The target was a Panacea domain-containing protein from Demequina, possibly just one domain of it.

Target sequence: MTDARDFDVAQRIYQKLGWVDSWKLQKLTYYAQAWSLAWTGRPIFADRLEAWADGPVAPTLFRVNKYGRDHIHDTRLPDADISRLEPNALAIVDEVVRFYGEFDKPALVNLTHGERPWRAAYQRGKNSLIESVDMYRFYSELAEIGGAVPSRPAMSVDVVNDDVFDAAFEAELPRWTRTLERLAQ

Starting nanobody, numbered sequentially along the chain: QVQLQESGGGLVQAGGSLRLSCAASGRGFSDYVMGWFRQAPGKEREFVTAIGPRGGSTNYADSVKGRFTISRDNAKNTAYLQMNSLKPEDTAVYYCAGSLMLDGRIILEETYWGQGTQVTVSS

Computed backbone of the complex, before any changes:
């Protein structure tokens, strides 16, 4: 269950780095979600991520962070609440900040432009949804290949996480069973 | 990209046992729901059993409850179906299937099938 919002992630990023420009904030927020999907199979937030011309953008975060806040260097986002981030989400955000936080905006834009989740969505049309499955596939593969990627942080793997998987399975099973029988026709 | 390969099918007399294996290649096996479906000649493919991504939850079609057991070994990227007390009506091609579970939802577009293994139960 994700109560967290994209602007909660962004607020944690501000907490860790101080002010960063709004486009860099967007890319770091994107990478937090991307690596959460790759490492855990779960998003940090349910808010949309879209492929804009200058890379991935969370439109909800964009709207919250308007009026050119870059020029006043304001690090307080309206309605943000870091306490909605579970411990595993905090660990993921902190590692994303550690690894990507050294990149400037042009470097992050260039990096995301070279990655399939943004490219596939952008080819469908500007501002198209970046699919969570594309993020999962690409960053999982990147993690397996290795090289210049963030390191999976120590995260809780307690019984609660297994219970969440079991509950989701039971809830989804009727749809899965019926659909697979129909598709096999 | 995930590929599934079944093994362990064959001919067995009624009352006998077989164990099917479904070996997965590719990454992220522990994020997949795994299951077995079967298709008898002239019939539609039907659900037999499924197991959740972490192996803590299972479900069985009524026709196989108490006789079949699904399991998985995520370290070996393999799902298993132990079939006991086999009956002639269990004769079918058995297909392994897997679908990605992401964010508590099964991603039906990320569904993979094996090519099937024949199980024949003689009377």
């Amino acid at each position: 269950m994700t109560d967290a919002r994209d602007f909660d992630v962004a607020q944690r990023i501000y907490q860790k780095l101080g002010w960063v420009d709004s486009w860099k904030l967007q890319k770091l927020t994107y990478y937090a979600q991307a690596w959460s999907l790759a490492w855990t199979g779960r998003p940090i937030f349910a808010d949309r991520l879209e492929a804009w011309a200058d890379g991935p953008v969370a439109p909800t975060l964009f709207r919250v962070n308007k009026y050119g806040r870059d020029h006043i260097h304001d690090t307080r986002l309206p309605d943000a609440d870091i306490s909605r981030l579970e411990p595993n989400a905090l660990a993921i955000v902190d590692e994303v900040v550690r690894f990507y936080g050294e990149f400037d905006k042009p470097a992050l834009v260039n990096l995301t432009h070279g990655e399939r989740p943004w490219r596939a969505a952008y080819q469908r049309g500007k501002n198209s949804l970046i699919e969570s499955v594309d993020m999962y596939r690409f960053y999982s593969e990147l993690a397996e290949i290795g090289g210049a990627v963030p390191s999976r942080p120590a995260m809780s793997v307690d019984v609660v996480n297994d219970d969440v998987f079991d509950a989701a399975f039971e809830a989804e099973l009727p749809r899965w069973t019926r659909t697979l029988e129909r598709l096999a026709q | 990209q995930v590929q599934l390969q079944e093994s362990g099918g064959g001919l067995v007399q009624a009352g006998g046992s077989l164990r099917l294996s479904c070996a997965a290649s590719g990454r992220g096996f522990s994020d997949y729901v795994m299951g077995w479906f079967r298709q008898a000649p002239g019939k539609e493919r039907e659900f037999v059993t499924a197991i959740g991504p972490r192996g803590g939850s299972t479900n069985y079609a009524d026709s196989v409850k108490g006789r079949f057991t699904i399991s998985r070994d995520n370290a070996k990227n393999t799902a298993y179906l132990q079939m006991n007390s086999l009956k002639p009506e269990d004769t079918a091609v058995y297909y392994c299937a897997g679908s990605l579970m992401l964010d508590g939802r099964i991603i039906l577009e990320e569904t993979y099938w094996g090519q099937g293994t024949q199980v024949t139960v003689s009377s």

All structures and binding effects here were computed rather than measured, and they could be mistaken.

The first round paired A50H in CDR2 with I106H in CDR3, and the binder was predicted to grip the target far worse than the starting design, our initial reference. A50 had sat against the target's F169 and W176, while I106 touched E172 and W176 and made backbone hydrogen bonds to E172 and R175. The mutant could not be placed on the target with confidence. Polar rings may have fitted poorly around W176, though either mutation could have been responsible.

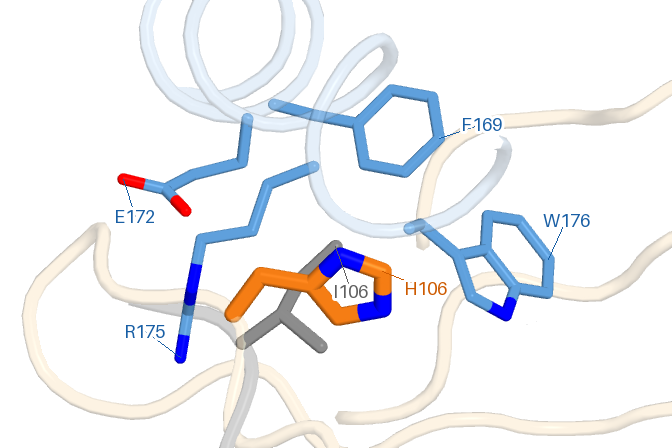
I106H beside the target's F169, E172, R175 and W176, with the old side chain in gray, the new one in orange and target residues in blue. Dashes in these pictures mark polar contacts in a single prediction; only those that persist from model to model count as bonds in the text.

Round two tried G56Y in CDR2, which, per the model, probably left affinity about the same. The glycine had only grazed the target's D166, and the much larger tyrosine merely brushed D162 and D166, apparently finding little to hold. Elsewhere, the binder's R27 lost its salt bridge to the target's E141. The reference stayed as it was.

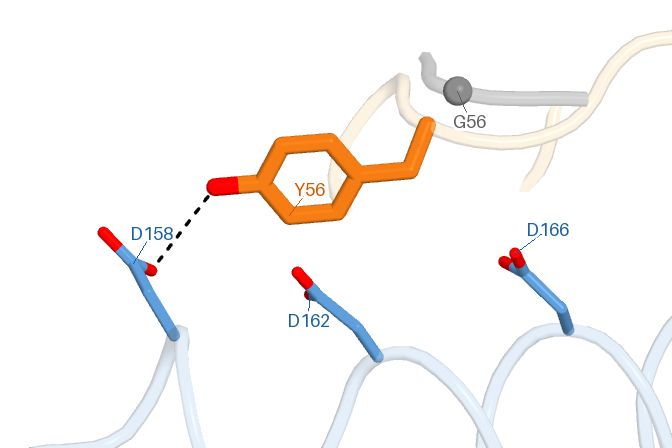
G56Y with the target's D158, D162 and D166.

In round three, the binder bearing D31R in CDR1 and R105K in CDR3 was expected to stick about as well as the reference. D31 had leaned on the target's Y136 and hydrogen-bonded to it. The arginine still touched Y136, reached T40 and bonded to the backbone of W39 instead, which suggested that this spot did not require a negative charge. Both arginine and lysine at 105 hardly met the target's E172. Neither mutation was kept.

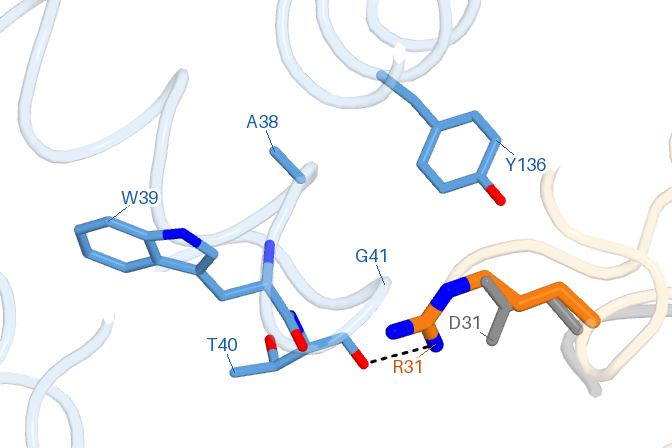
D31R with the target's A38, W39, T40, G41 and Y136.

Round four combined L102D and E110T in CDR3, and the variant's predicted affinity fell sharply. L102 had nestled among the target's L37, G41, S132, V133 and Y136, while E110 lay against V133 and R137 and formed a salt bridge with the latter. No reliable binding mode emerged for the mutant. Burying a charge in a largely nonpolar site is costly, and removing a salt bridge can be too, but this round could not separate the two.

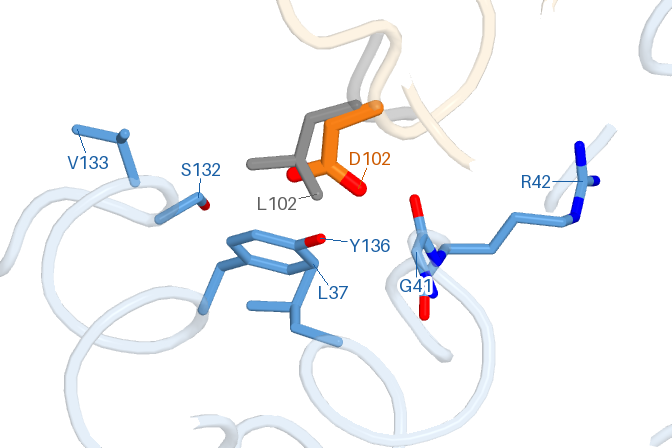
L102D, laid onto the earlier design's pose, with the target's L37, G41, R42, S132, V133 and Y136.

With R54T in CDR2 and L102I in CDR3, the binder in round five had about the same modelled grip. T54 kept the arginine's contact with the target's F165 but gave up its salt bridge to D162. I102 held on to G41, S132 and Y136 while losing L37 and V133. Nearby, the binder's I107 picked up V133 and its D103 hydrogen-bonded to S132, perhaps compensating. Position 102 seemed to accept another hydrophobic shape, but the starting design remained the reference.

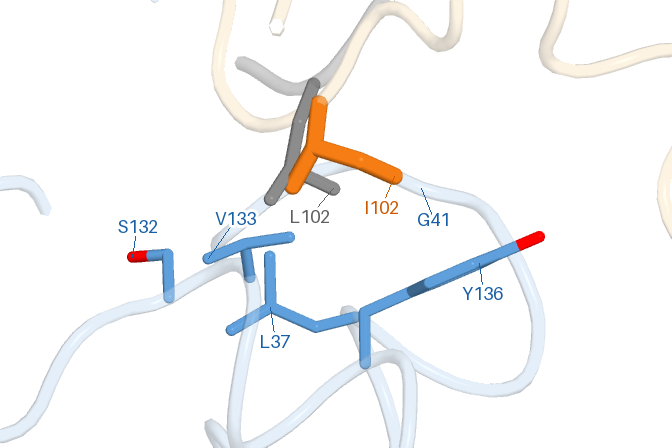
L102I with the target's L37, G41, S132, V133 and Y136.

Round six placed A97Y at the base of CDR3, and by the model's account it probably lowered affinity. The alanine had scarcely reached the target's W176 and L180, whereas the tyrosine pressed against both. However, the binder's I106 lost its backbone hydrogen bond to the target's R175. The bulky ring may have nudged the loop out of place, a reminder that extra contact need not mean a better fit.

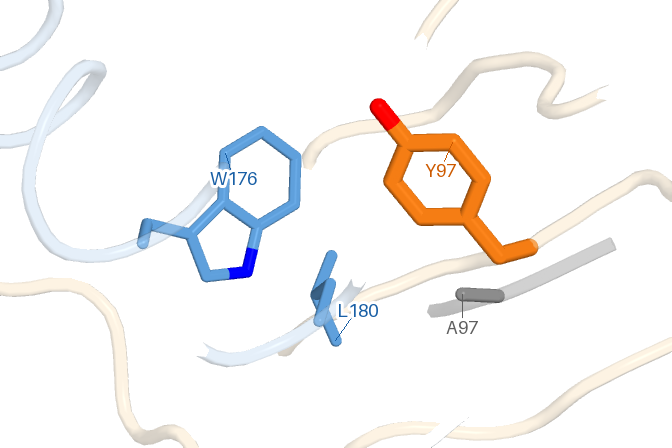
A97Y with the target's W176 and L180.

The binder carrying G28T and D31W, both in CDR1, was predicted in round seven to stick better than the reference. Position 28 only skimmed the target's Y136 before and after. W31 gave up the aspartate's hydrogen bond and contact with Y136, and spread across the target's T40, G41, V157 and F165. Burying a broad aromatic face was a plausible source of the gain, although T28 could have contributed. This double mutant became the reference.

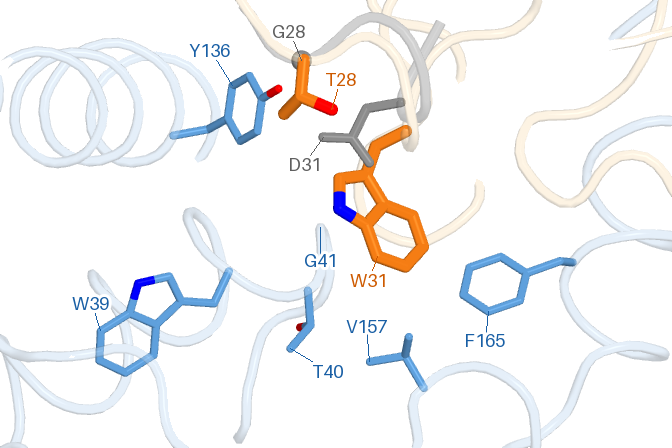
D31W and G28T with the target's W39, T40, G41, Y136, V157 and F165.

Round eight made the single CDR3 mutation I106L, and computed affinity increased. Leucine kept the contacts with the target's E172 and W176, although the backbone hydrogen bonds to E172 and R175 were absent in this structure. Over in CDR1, R27 gained hydrogen bonds to the target's S140 and the backbone of R137. The local contacts did not explain the gain, but leucine branches farther from the backbone than isoleucine and may have let the loop settle more comfortably. L106 joined the reference.

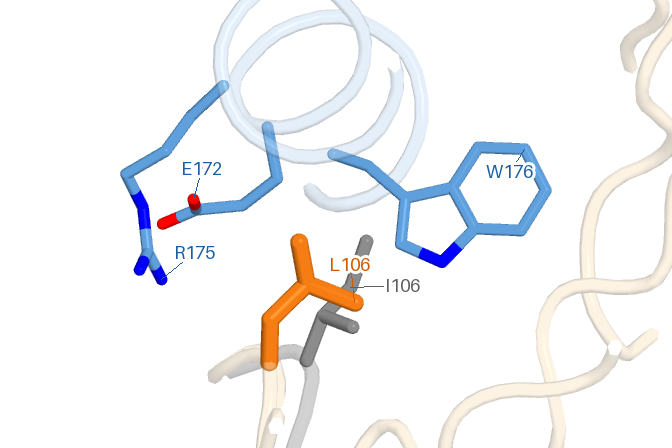
I106L with the target's E172, R175 and W176.

With G104L and R105K in CDR3, round nine's binder was predicted to grip the target better. G104 had done little more than graze the target's A168. The leucine reached R42, V164, F165 and A168, covering a mostly hydrophobic patch that glycine could not fill. Position 105 went from no lasting contact to a faint one with the target's E172. Since R105K had also appeared in the neutral third round, L104 looked the likelier contributor, though it was not tested alone. Both were carried forward.

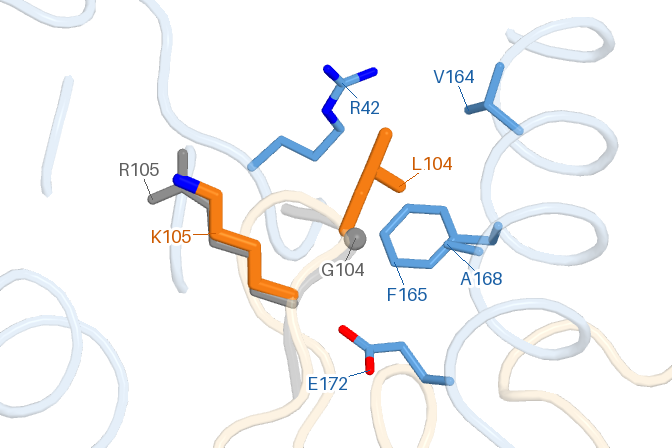
G104L and R105K with the target's R42, V164, F165, A168 and E172.

Round ten tested G26S in CDR1, which, according to the model, probably cut affinity severely. The glycine had lightly touched the target's E141 and E144, and the serine made no lasting contact. Next door, the binder's R27 gained E144 but lost its contacts with Y136 and R137 and its hydrogen bond to S140. Glycine allows backbone angles that other residues resist, so it may have been needed to position R27. The reference kept G26.

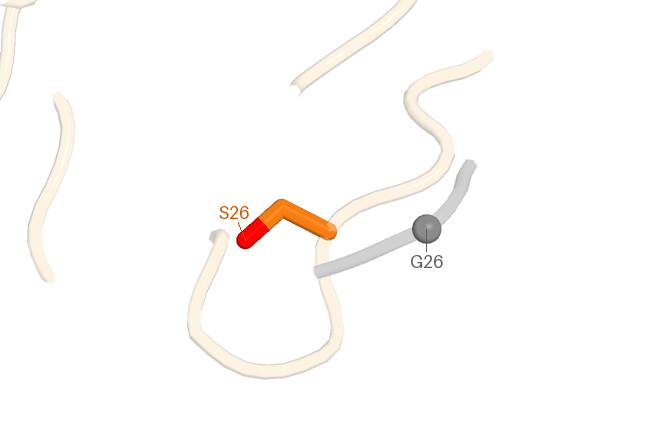
G26S, with the old binder laid onto the new pose and no target residue close enough to draw.

In round eleven, the binder bearing L100I in CDR3 was expected to stick far worse than the reference. Both side chains rested on the target's Y136. Elsewhere the changes were mixed: the binder's L108 gained contact with the target's R175 and W176, for example, while its R27 lost S140 and its S57 lost packing against E170. These shifts did not account for so large a drop. Branching next to the backbone might have strained the loop, and L100 stayed.

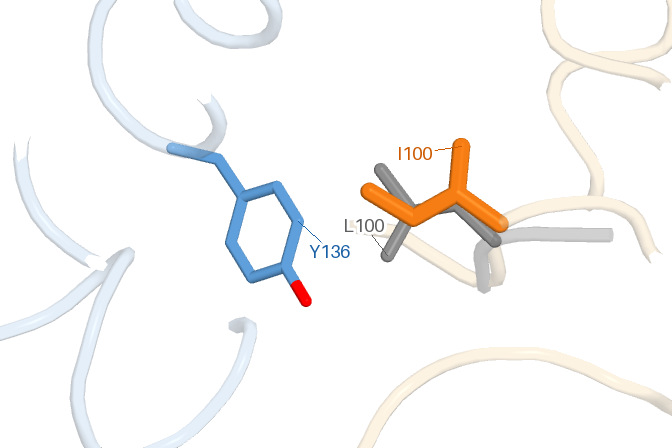
L100I with the target's Y136.

Round twelve returned to CDR1 with W31L, and the variant's predicted affinity decreased. In the current reference, W31 lay against the target's W39, T40, G41 and F165. Leucine retained T40 and G41 and touched Y136, but reached neither W39 nor F165, and the binder's T28 lost a backbone hydrogen bond to Y136. This single mutation supported a role for the tryptophan itself, probably because its large ring spanned a gap that leucine could not.

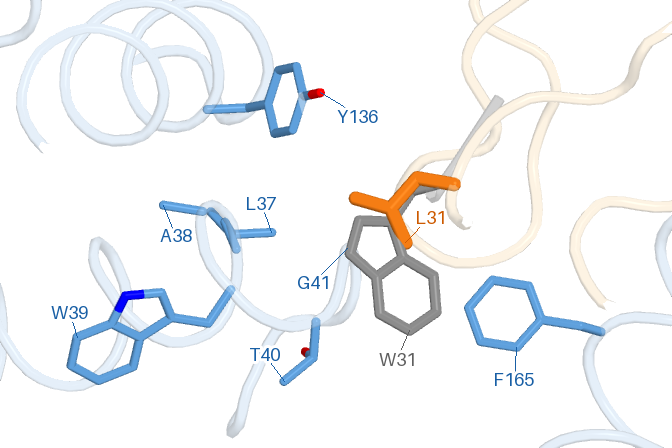
W31L with the target's L37, A38, W39, T40, G41, Y136 and F165.

With W31N in CDR1 and S99P in CDR3, the modelled grip in round thirteen was far worse. Asparagine removed the ring that had bridged the target's W39 and F165, while proline replaced a serine that both touched and hydrogen-bonded to the target's W176. No trustworthy complex was obtained. The similarly small D31 had been tolerated in the starting design, so the rigid proline was a reasonable suspect, but the blame could not be assigned.

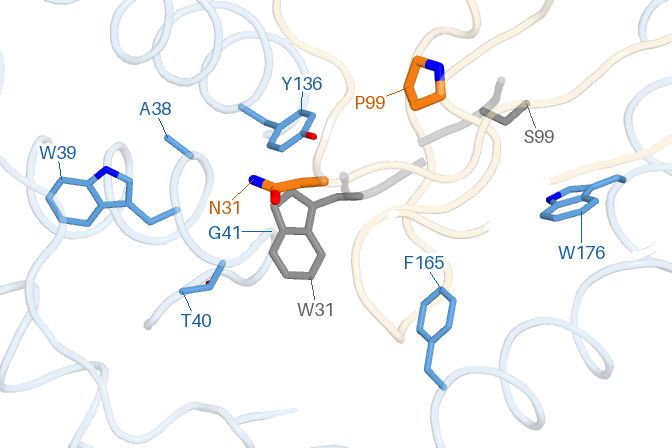
W31N and S99P with the target's A38, W39, T40, G41, Y136, F165 and W176.

Round fourteen combined S99I and L104R in CDR3, and the model indicated that affinity probably dropped steeply. I99 still touched the target's W176 but had no hydroxyl to hydrogen-bond with it. R104 kept V164, lost F165 and A168, and brought its positive charge close to the target's R42. The missing bond, the uncovered patch and charge repulsion could each have hurt. The reference was unchanged.

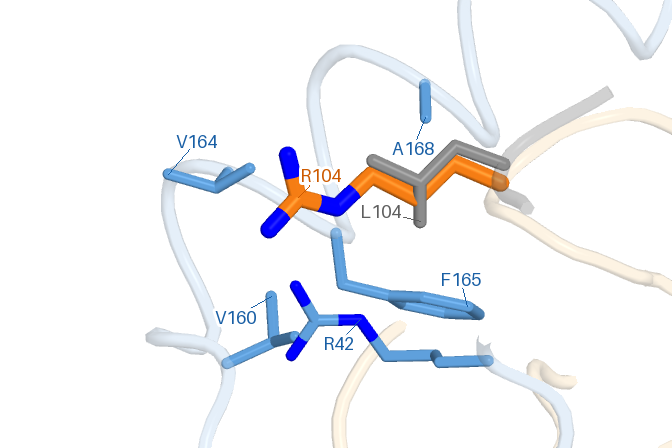
L104R with the target's R42, V160, V164, F165 and A168.

The binder bearing V33N in CDR1 and P53L in CDR2 was predicted in round fifteen to stick worse than the reference. V33 had fitted against the target's F169 and W176, which the polar asparagine hardly reached. L53 touched the target's F165 as the proline had, though the binder's M101 lost that contact. Poorer cover for the aromatic rings was one possible cause, and the loss of proline's stiffness another. Both mutations were dropped.

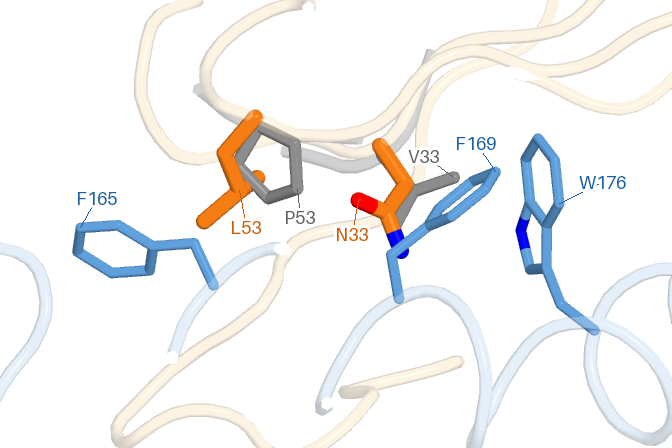
V33N and P53L with the target's F165, F169 and W176.

Round sixteen tried M34Y in CDR1 with T58M in CDR2, and computed affinity declined. Position 34 only brushed the target's W176 either way, and position 58 lost its faint contact with F169. Farther off, the binder's M101 lost packing against the target's E172 and its L106 against R175. Residue 34 usually points into a nanobody's core, so a tyrosine there may have shifted the loops indirectly, though the contacts left the cause open.

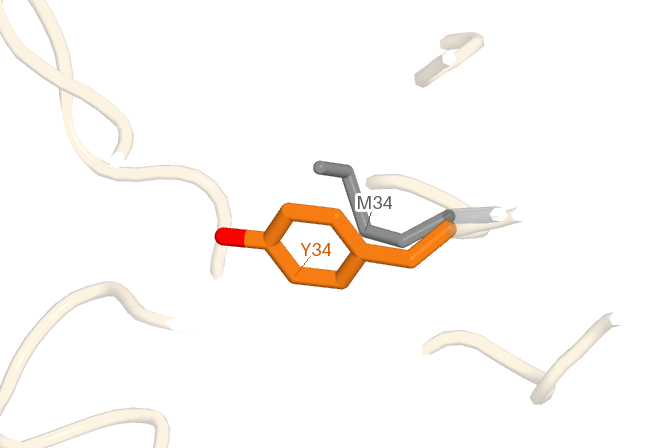
M34Y, with no target residue close enough to draw.

The best design overall was the reference from round nine, carrying G28T, D31W, G104L, R105K and I106L. It was predicted to bind far better than the start, with a confidently modelled interface.

Final sequence: QVQLQESGGGLVQAGGSLRLSCAASGRTFSWYVMGWFRQAPGKEREFVTAIGPRGGSTNYADSVKGRFTISRDNAKNTAYLQMNSLKPEDTAVYYCAGSLMLDLKLILEETYWGQGTQVTVSS

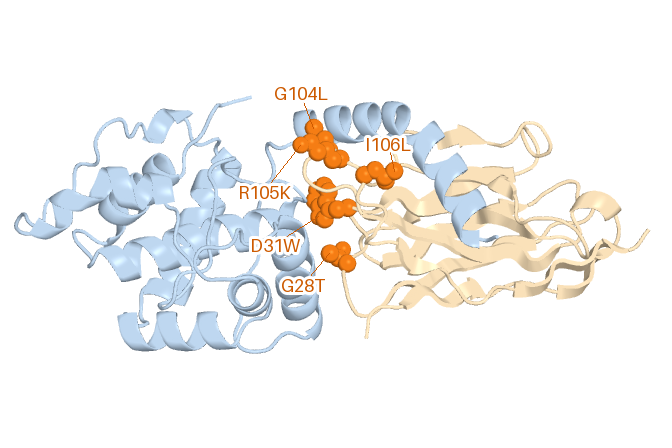
The whole final complex, with the target in pale blue, the binder in pale orange and side chains that differ from the start as orange spheres.

Against this target, the predictions favored hydrophobic cover along the helical face bearing F165, F169, W176 and L180. The binder supplied it with V33, A50, P53 and M101, framework residues F37, F47 and W113, and leucines at 104 and 106. They also favored a large aromatic at binder position 31, spanning the target's W39 and F165, leucine at 100 against Y136, and leucine or isoleucine at 102 beside it.

The preferred polar contacts included the binder's S99 bonding to the target's W176, R27 to S140 and E141, and E110 to R137, although none was tested alone. The predictions argued against replacing the binder's G26 with serine, putting isoleucine at 100, or adding bulk at 97. With less certainty, because the mutations came in pairs, they also disfavored polar residues at 33, 50 and 106, tyrosine at 34, an acid at 102, losing the serine at 99, and a positive charge at 104 next to the target's R42.